Side-chain substitutions in a minibinder against stringent starvation protein A

The target is stringent starvation protein A from Alcaligenaceae: MCNIFAHSFRKHLGVIMILYTNRQYSSPYALSVYATLLEKGLPFELRTIDLTAGEHTEASYSQLSLTSRVPTLTIDDFSLSESSAIIEYLEERYAPPDFASVFPHNPRHRARARQLQAWVRSDLGALREERQTTVIYGQKNLQPLSPEGQKAAHKLLAAADTLIDEEGGHLFGTWSIADVDFSVMLNRLCANGDPVPHKVQRYVERQSARPCVESWWAFARQQS

The starting design is a helical minibinder of 94 residues: MDDERLRRRAEEALERFPEDPRASLRALGEAFAEAFGRRLALAHFALIDPDDEDPLRARRKLAAIAAVYFGSPEQERILDEVLERLLERLEERR

Predicted starting complex, target first:
């Protein structure tokens, strides 16, 4: 075969996907979309907006993002916010066999993955507040968990005990996007030094080492 | 970084690929992140799976890199040559 392939790499795409996140890279839901784009091998640019400066409320962003929130993904003349919706759209449009799936193949495992994604986005509020993702790349929170925080942490760890095997492997045998979402929620405890079972620590360490996750926190650490 | 240094660093990284594909990919990402001034290149190269059995997926990840990184004509030529050689290395590994 001739070298026509080499020239096809370099095409000027008038359209590149753009993922918008906050300046601090503190959104675990932006991370979830970021991981999906990388795992599928989709071309994208990563751009930040300054939420503390109110850039998300400026006309240029609110016309771009229906909900005026991060993450927002743009593709051509289409834009979409809400990380779960974005990931499902990418899964449908960029599906196997042409693109890697980010969900488990087994239907029951797929359902559990979606359950975990919805759960970490809707529940455990006290834990999310008292152990913000900034503990993963920045300063620890030295305050003990409140009673509400402890209750949320125990609930999370009970689920982890059920779902994580002693080896700390992927939740469903092979990697899925649920490993990003679940491990980041657990890492709020692990990175802060809160007590967790050994298998949970192993699981979080392995998931954090995956390039799509590790590279995100590297960006977050480089911000001031 | 001048083009000759970029070419030399990329060549050294590619030579490493058969023995340590992950180190090779990291070194390529570092070189092109510096050349294009965009650290996202580190992630893009790191996400190439040297053991992916599907050559179309590997090819697609390489194409995604080419689609995002623009620079001087020589930098782009070096990147394109490197991506082609990397694809050959990935296919040889199978």
């Amino acid at each position: 075969m001739c070298n026509i392939f080499a020239h096809s790499f370099r095409k000027h795409l008038g359209v590149i996907m753009i993922l918008y996140t906050n300046r601090q890279y503190s959104s675990p839901y932006a991370l979830s979309v970021y991981a999906t784009l990388l795992e599928k091998g989709l071309p994208f640019e990563l751009r930040t907006i300054d939420l503390t400066a109110g850039e998300h409320t400026e006309a240029s962003y609110s016309q771009l993002s229906l909900t005026s929130r991060v993450p927002t993904l743009t593709i051509d003349d289409f834009s979409l916010s809400e990380s779960s919706a974005i990931i499902e759209y990418l899964e449908e449009r960029y599906a196997p066999p042409d693109f890697a799936s980010v969900f488990p193949h087994n239907p029951r495992h797929r359902a559990r993955a979606r359950q975990l994604q919805a759960w970490v986005r809707s529940d455990l509020g006290a834990l999310r507040e008292e152990r913000q993702t900034t503990v993963i790349y920045g300063q620890k929170n030295l305050q003990p968990l409140s009673p509400e925080g402890q209750k949320a942490a125990h609930k999370l760890l009970a689920a982890a005990d059920t779902l994580i095997d002693e080896e700390g492997g992927h939740l469903f045998g092979t990697w899925s996007i649920a490993d990003v979402d679940f491990s980041v929620m657990l890492n709020r405890l692990c990175a802060n030094g809160d007590p967790v079972p050994h298998k949970v620590q192993r699981y979080v360490e392995r998931q954090s080492a995956r390039p799509c996750v590790e590279s995100w926190w590297a960006f977050a650490r480089q911000q001031s | 970084m001048d083009d000759e240094r970029l070419r030399r660093r990329a060549e050294e990284a590619l030579e490493r690929f058969p023995e340590d594909p992950r180190a090779s990919l990291r070194a390529l990402g570092e070189a092109f992140a510096e050349a294009f001034g965009r650290r996202l290149a580190l992630a893009h190269f790191a996400l190439i799976d040297p053991d992916d059995e599907d050559p179309l997926r590997a090819r697609r990840k390489l194409a995604a890199i080419a689609a995002v990184y623009f620079g001087s004509p020589e930098q782009e030529r070096i990147l394109d040559e490197v991506l082609e050689r990397l694809l050959e290395r990935l296919e040889e590994r199978r």

Binder helix 3 lies against a largely hydrophobic surface that includes target Tyr34, Leu38, Phe44, Pro211 and Phe219. Helix 4 crosses target Pro43 and reaches the loop around Asp98, and helices 4 and 5 both meet target Phe9 and Arg10. All structures and binding changes here are computed, not measured in the lab. Each mutant is made from the best design so far, the reference, and compared with it.

The first mutant changes alanine 66 to valine in helix 4. The alanine rests on target Phe9, and its backbone hydrogen-bonds to Arg10. Of the two designs, the reference is the better predicted binder. The mutant cannot be placed reliably, but a plausible reason is that valine, branched close to the backbone, crowds this close approach.

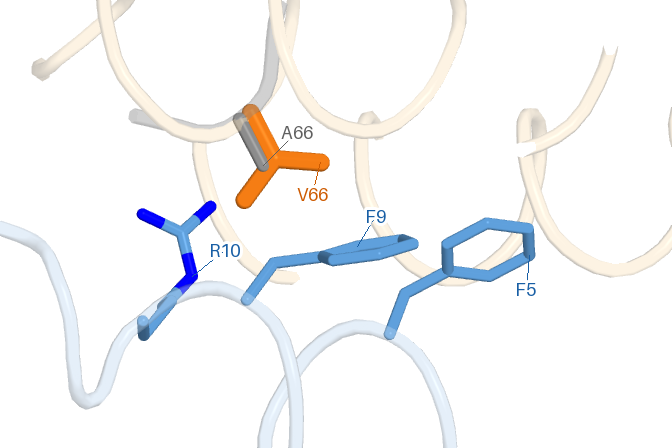
Alanine 66 to valine, with the old side chain in gray, the new one in orange, and target Phe5, Phe9 and Arg10 in blue. Throughout, dashed lines are the polar contacts of just the one model drawn; the text goes by what most predictions agree on, which may be fewer bonds.

Arginine 60 to alanine alters a helix 4 residue that lies against target Asp98 and Phe99 and hydrogen-bonds to the Asp98 backbone. This mutant is predicted to bind far more weakly than the reference. No trustworthy bound structure emerges. Alanine has neither the reach nor the side-chain donor, so an anchor to that loop is probably lost.

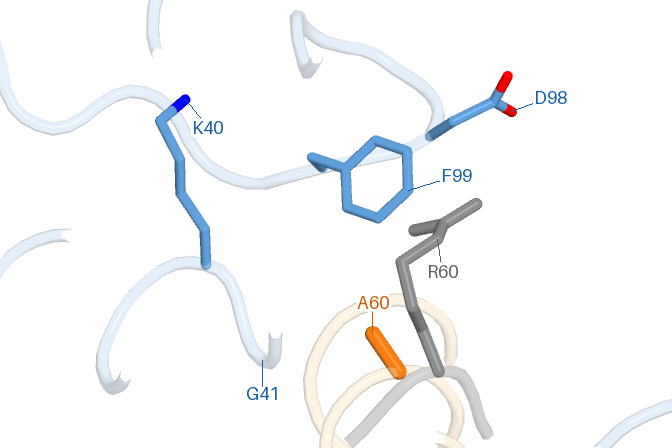
Arginine 60 to alanine, with target Lys40, Gly41, Asp98 and Phe99.

Alanine 46 to proline falls in helix 3, where the alanine touches target Pro211. Here predicted binding is sharply down, and the binder's position is uncertain. Proline lacks the amide hydrogen that helical hydrogen bonding needs, so it likely distorts the helix.

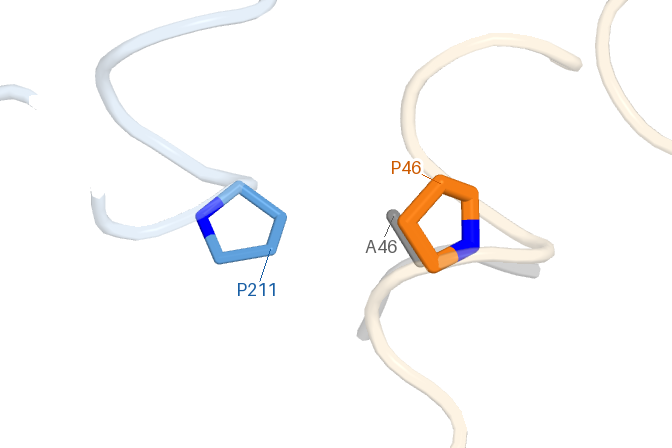
Alanine 46 to proline, beside target Pro211.

Arginine 57 to serine shortens a helix 4 side chain that leans on target Ala100. The substitution neither helps nor hurts predicted binding, and the reference stays. Serine makes no lasting target contact, while binder Glu84 now meets target Phe5. Unlike binder Arg60, this arginine appears dispensable.

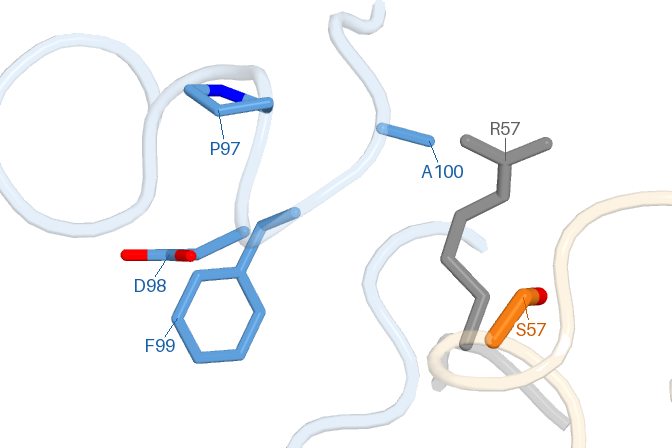
Arginine 57 to serine, with target Pro97, Asp98, Phe99 and Ala100.

Tyrosine 69 to phenylalanine removes a hydroxyl from a binder loop residue whose backbone hydrogen-bonds to target Arg10. Of the pair, the mutant is predicted to bind better, and it becomes the reference. The backbone bond persists, and binder Leu83 loses contact with target Phe9. These contacts do not explain the gain.

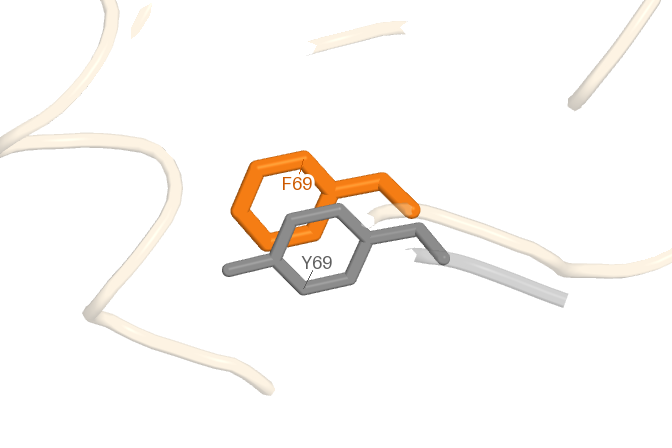
Tyrosine 69 to phenylalanine, with no target residue near enough to be drawn.

Valine 68 to tryptophan enlarges a helix 4 residue seated on target Pro43. This binder is expected to bind much more weakly than the reference. Its placement is unresolved, though the indole is presumably too large for the space valine occupies.

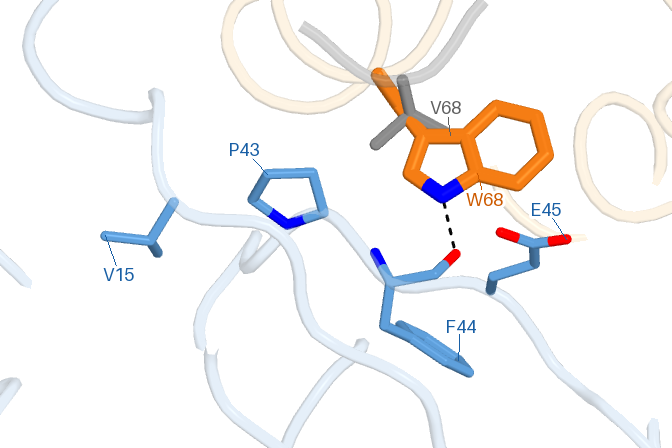
Valine 68 to tryptophan, with target Val15, Pro43, Phe44 and Glu45.

Alanine 43 to glutamate changes a helix 3 residue in contact with target Leu38. The computed call is that binding is down by a large margin. There is no dependable complex to inspect, but pushing a longer, charged side chain against leucine would likely cost both space and hydration.

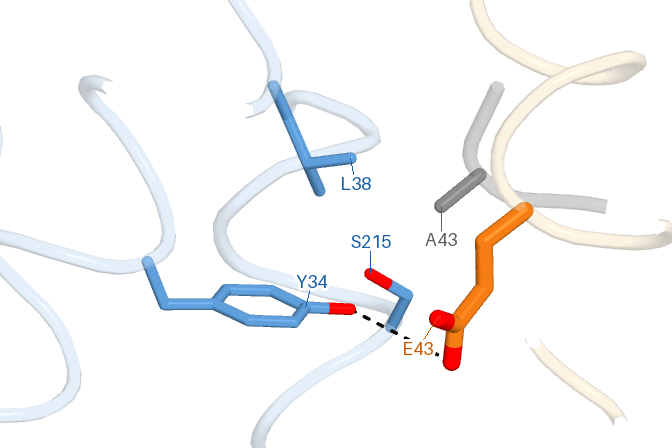
Alanine 43 to glutamate, with target Tyr34, Leu38 and Ser215.

Leucine 40 to tryptophan is also in helix 3, where the leucine nestles among target Tyr34, Phe44 and Phe219. The substitution hurts predicted binding. Tryptophan keeps target Phe219 but trades the other rings for Glu45 and Leu46. Binder His44 picks up target Phe44, but the losses include the salt bridge from binder Arg38 to target Glu45 and the backbone bond from binder Phe69 to target Arg10. The larger ring seems to shift the binder on the site.

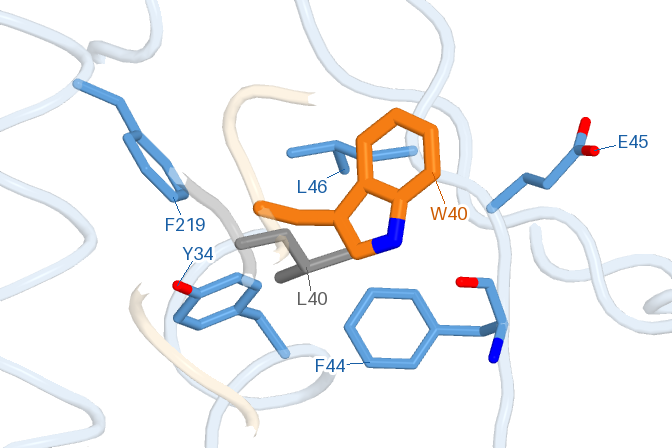
Leucine 40 to tryptophan, with target Tyr34, Phe44, Glu45, Leu46 and Phe219.

Leucine 47 to methionine lies further along helix 3, where the leucine touches target Leu38, Glu39, Pro211 and Cys212. Between mutant and reference, the mutant is by far the better predicted binder, so Met47 is carried forward with Phe69. Methionine touches the same residues. Elsewhere binder Arg59, Asp80 and Leu83 gain packing against target Phe5, Arg10 and Phe9 respectively, while binder Ala43 and Lys61 lose contacts. A flexible, unbranched chain may let the whole binder settle more comfortably.

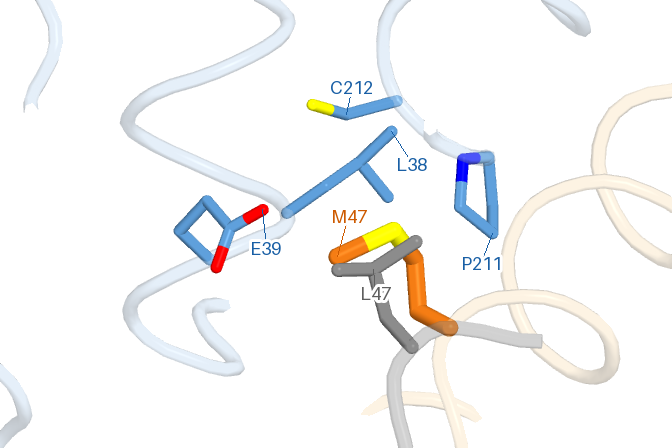
Leucine 47 to methionine, with target Leu38, Glu39, Pro211 and Cys212.

Arginine 59 to leucine replaces the helix 4 residue that now lies against target Phe5. This mutant is modelled as binding far more weakly than the reference, with no well-defined bound arrangement. Arginine's reach, or its charge near the aromatic ring, may supply something leucine cannot.

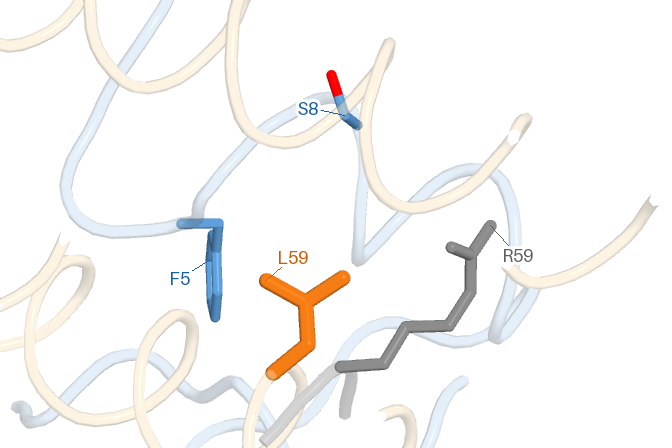
Arginine 59 to leucine, with target Phe5 and Ser8.

Methionine 47 to alanine trims the helix 3 side chain that spans target Leu38, Glu39, Pro211 and Cys212. Predicted binding is flat, and methionine stays. Alanine retains only target Leu38, and binder Arg59 and Leu87 let go of target Phe5. Methionine's earlier gain may therefore owe more to relieving an awkward leucine fit than to its own contacts.

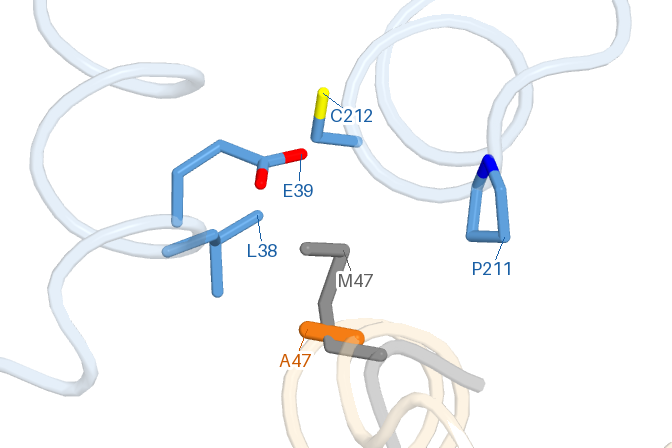
Methionine 47 to alanine, with target Leu38, Glu39, Pro211 and Cys212.

Methionine 47 to phenylalanine puts a ring among those same target neighbours. This hurts predicted binding severely, and the binder finds no convincing placement. Taken together, the variants suggest a recess that accepts a small or pliable side chain but resists branched or rigid bulk.

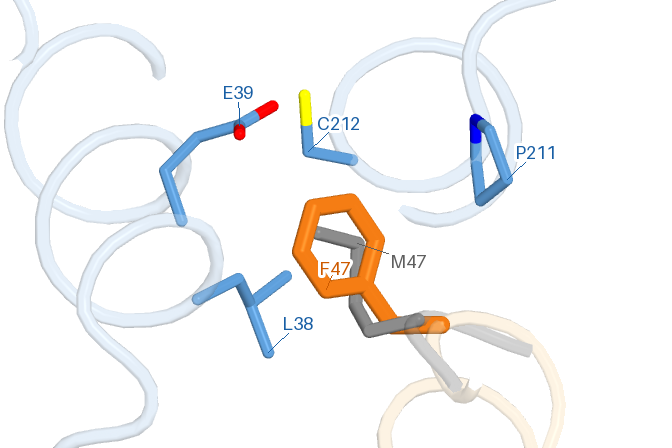
Methionine 47 to phenylalanine, with target Leu38, Glu39, Pro211 and Cys212.

Leucine 40 to phenylalanine changes the helix 3 leucine that currently touches target Phe44 and Phe219. Of the two, the reference is much the better predicted binder. The new ring keeps both partners and adds target Glu45, and binder Ala43 regains target Leu38, so the contacts alone do not account for the drop. As with tryptophan, an aromatic shape may fit poorly here.

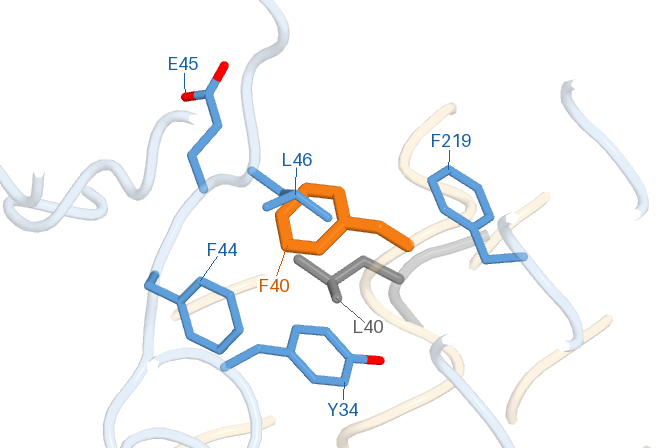
Leucine 40 to phenylalanine, with target Tyr34, Phe44, Glu45, Leu46 and Phe219.

Glutamate 84 to lysine reverses a charge in helix 5, where the glutamate hydrogen-bonds to target Asn3 and rests on Phe5. The mutant is predicted to bind about as strongly as the reference, which is kept. Lysine only grazes those residues. Binder Leu62 and Ala66 also lose target Phe9, and binder Phe69 loses its bond to target Arg10, suggesting some slack in this region.

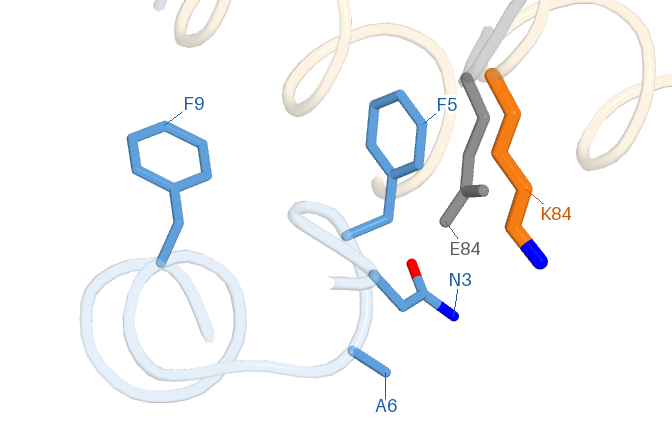
Glutamate 84 to lysine, with target Asn3, Phe5, Ala6 and Phe9.

Leucine 83 to phenylalanine alters a helix 5 contact with target Phe9. The prediction here is that binding is steeply down. The ring still meets target Phe9, binder Ala43 regains target Leu38, and binder Arg60 forms a salt bridge with target Asp98. However, binder Arg59 and Glu84 no longer pack against target Phe5. The extra bulk may lever the binder away from that patch.

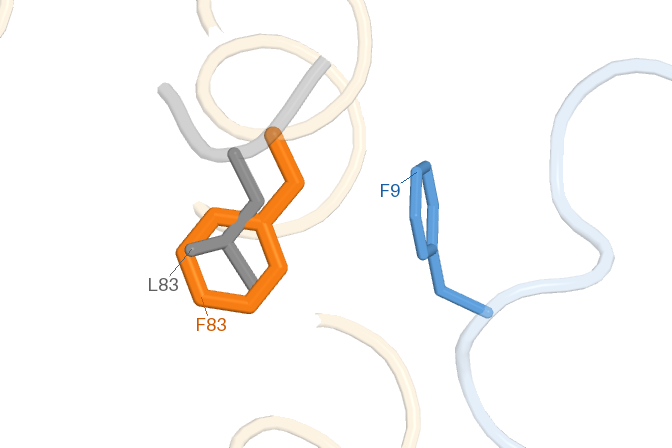
Leucine 83 to phenylalanine, beside target Phe9.

Glutamate 84 to valine makes the helix 5 partner of target Asn3 and Phe5 nonpolar. Computed binding is neither helped nor hurt, and the reference is unchanged. Valine sits against target Ala6 and Phe9 instead. With acidic, basic and hydrophobic residues faring alike, this position probably contributes little.

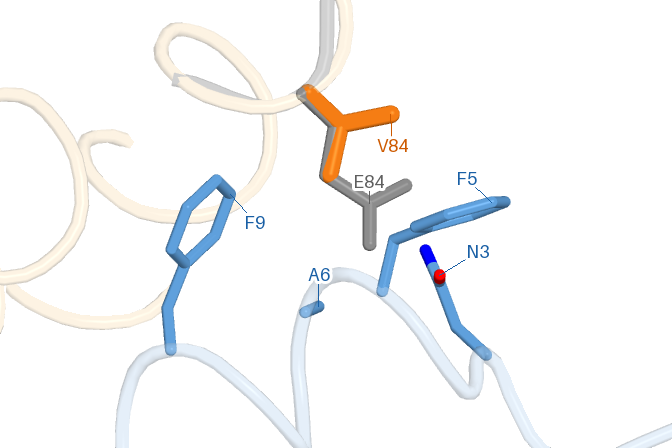
Glutamate 84 to valine, with target Asn3, Phe5, Ala6 and Phe9.

Arginine 39 to tryptophan changes a helix 3 residue that lies along target Phe219 and Gln222, hydrogen-bonding to the latter. Neither design is clearly the better predicted binder, so arginine stays. Tryptophan contacts target Tyr34, Leu46 and Phe219, while binder Leu40 loses target Phe219 and binder Glu84 and Leu87 lose target Phe5. The new hydrophobic packing may roughly offset what is given up.

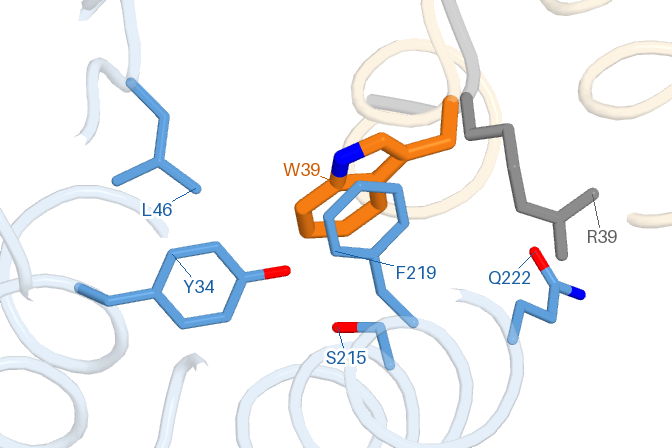
Arginine 39 to tryptophan, with target Tyr34, Leu46, Ser215, Phe219 and Gln222.

Histidine 44 to phenylalanine exchanges rings in helix 3, where the histidine touches target Leu38. This mutant is predicted to bind more strongly than the reference, and replaces it. The binder's new phenylalanine keeps that contact and also reaches target Pro43 and the target's own Phe44. A nonpolar ring likely suits this hydrophobic patch better than a polar imidazole.

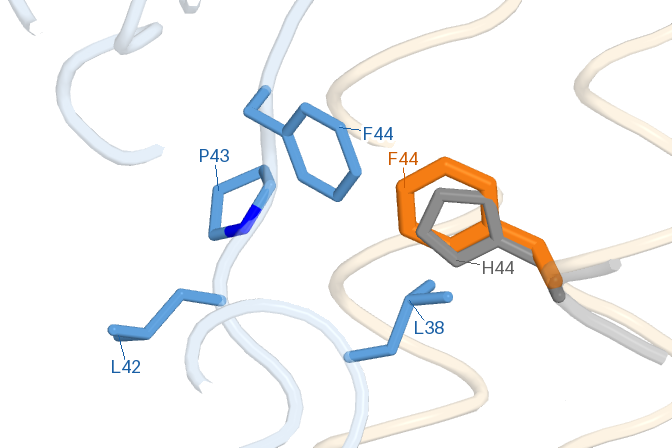
Binder histidine 44 to phenylalanine, with target Leu38, Leu42, Pro43 and Phe44.

The best design overall combines tyrosine 69 to phenylalanine, leucine 47 to methionine and histidine 44 to phenylalanine. It is predicted to bind far better than the starting design, with a confidently modelled interface.

Its sequence is: MDDERLRRRAEEALERFPEDPRASLRALGEAFAEAFGRRLALAFFAMIDPDDEDPLRARRKLAAIAAVFFGSPEQERILDEVLERLLERLEERR

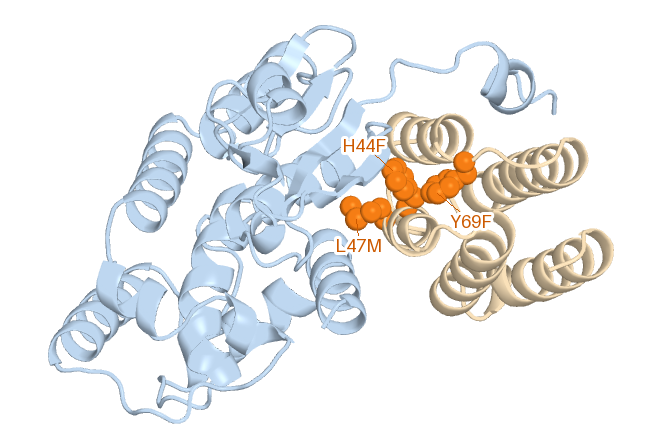
The whole final complex, with the target in pale blue, the binder in pale orange, and side chains that differ from the start as orange spheres.

Against this target, the predictions favor closely fitted nonpolar side chains on binder helix 3: leucine at 40 near target Phe219, phenylalanine at 44 over target Leu38 and Pro43, and methionine at 47, where alanine does about as well. They favor keeping binder Ala43, Ala46, Ala66 and Val68 compact, with binder Leu83 against target Phe9. Binder Arg60, bonded to the target Asp98 backbone, appears important, as does binder Arg59, although it has no steady contact in the final complex. Phenylalanine is preferred to tyrosine at binder position 69 for reasons that remain unclear. Target Arg10 is held by the backbone of binder residues 66 and 69 and by a salt bridge from binder Asp80, whose contribution is untested.

Binder positions 39, 57 and 84 tolerate the substitutions tried. The predictions disfavor aromatic rings at binder positions 40, 47, 68 and 83, valine at 66, glutamate at 43 and proline at 46. Added hydrophobic bulk appears to pay only where the target has room for its shape.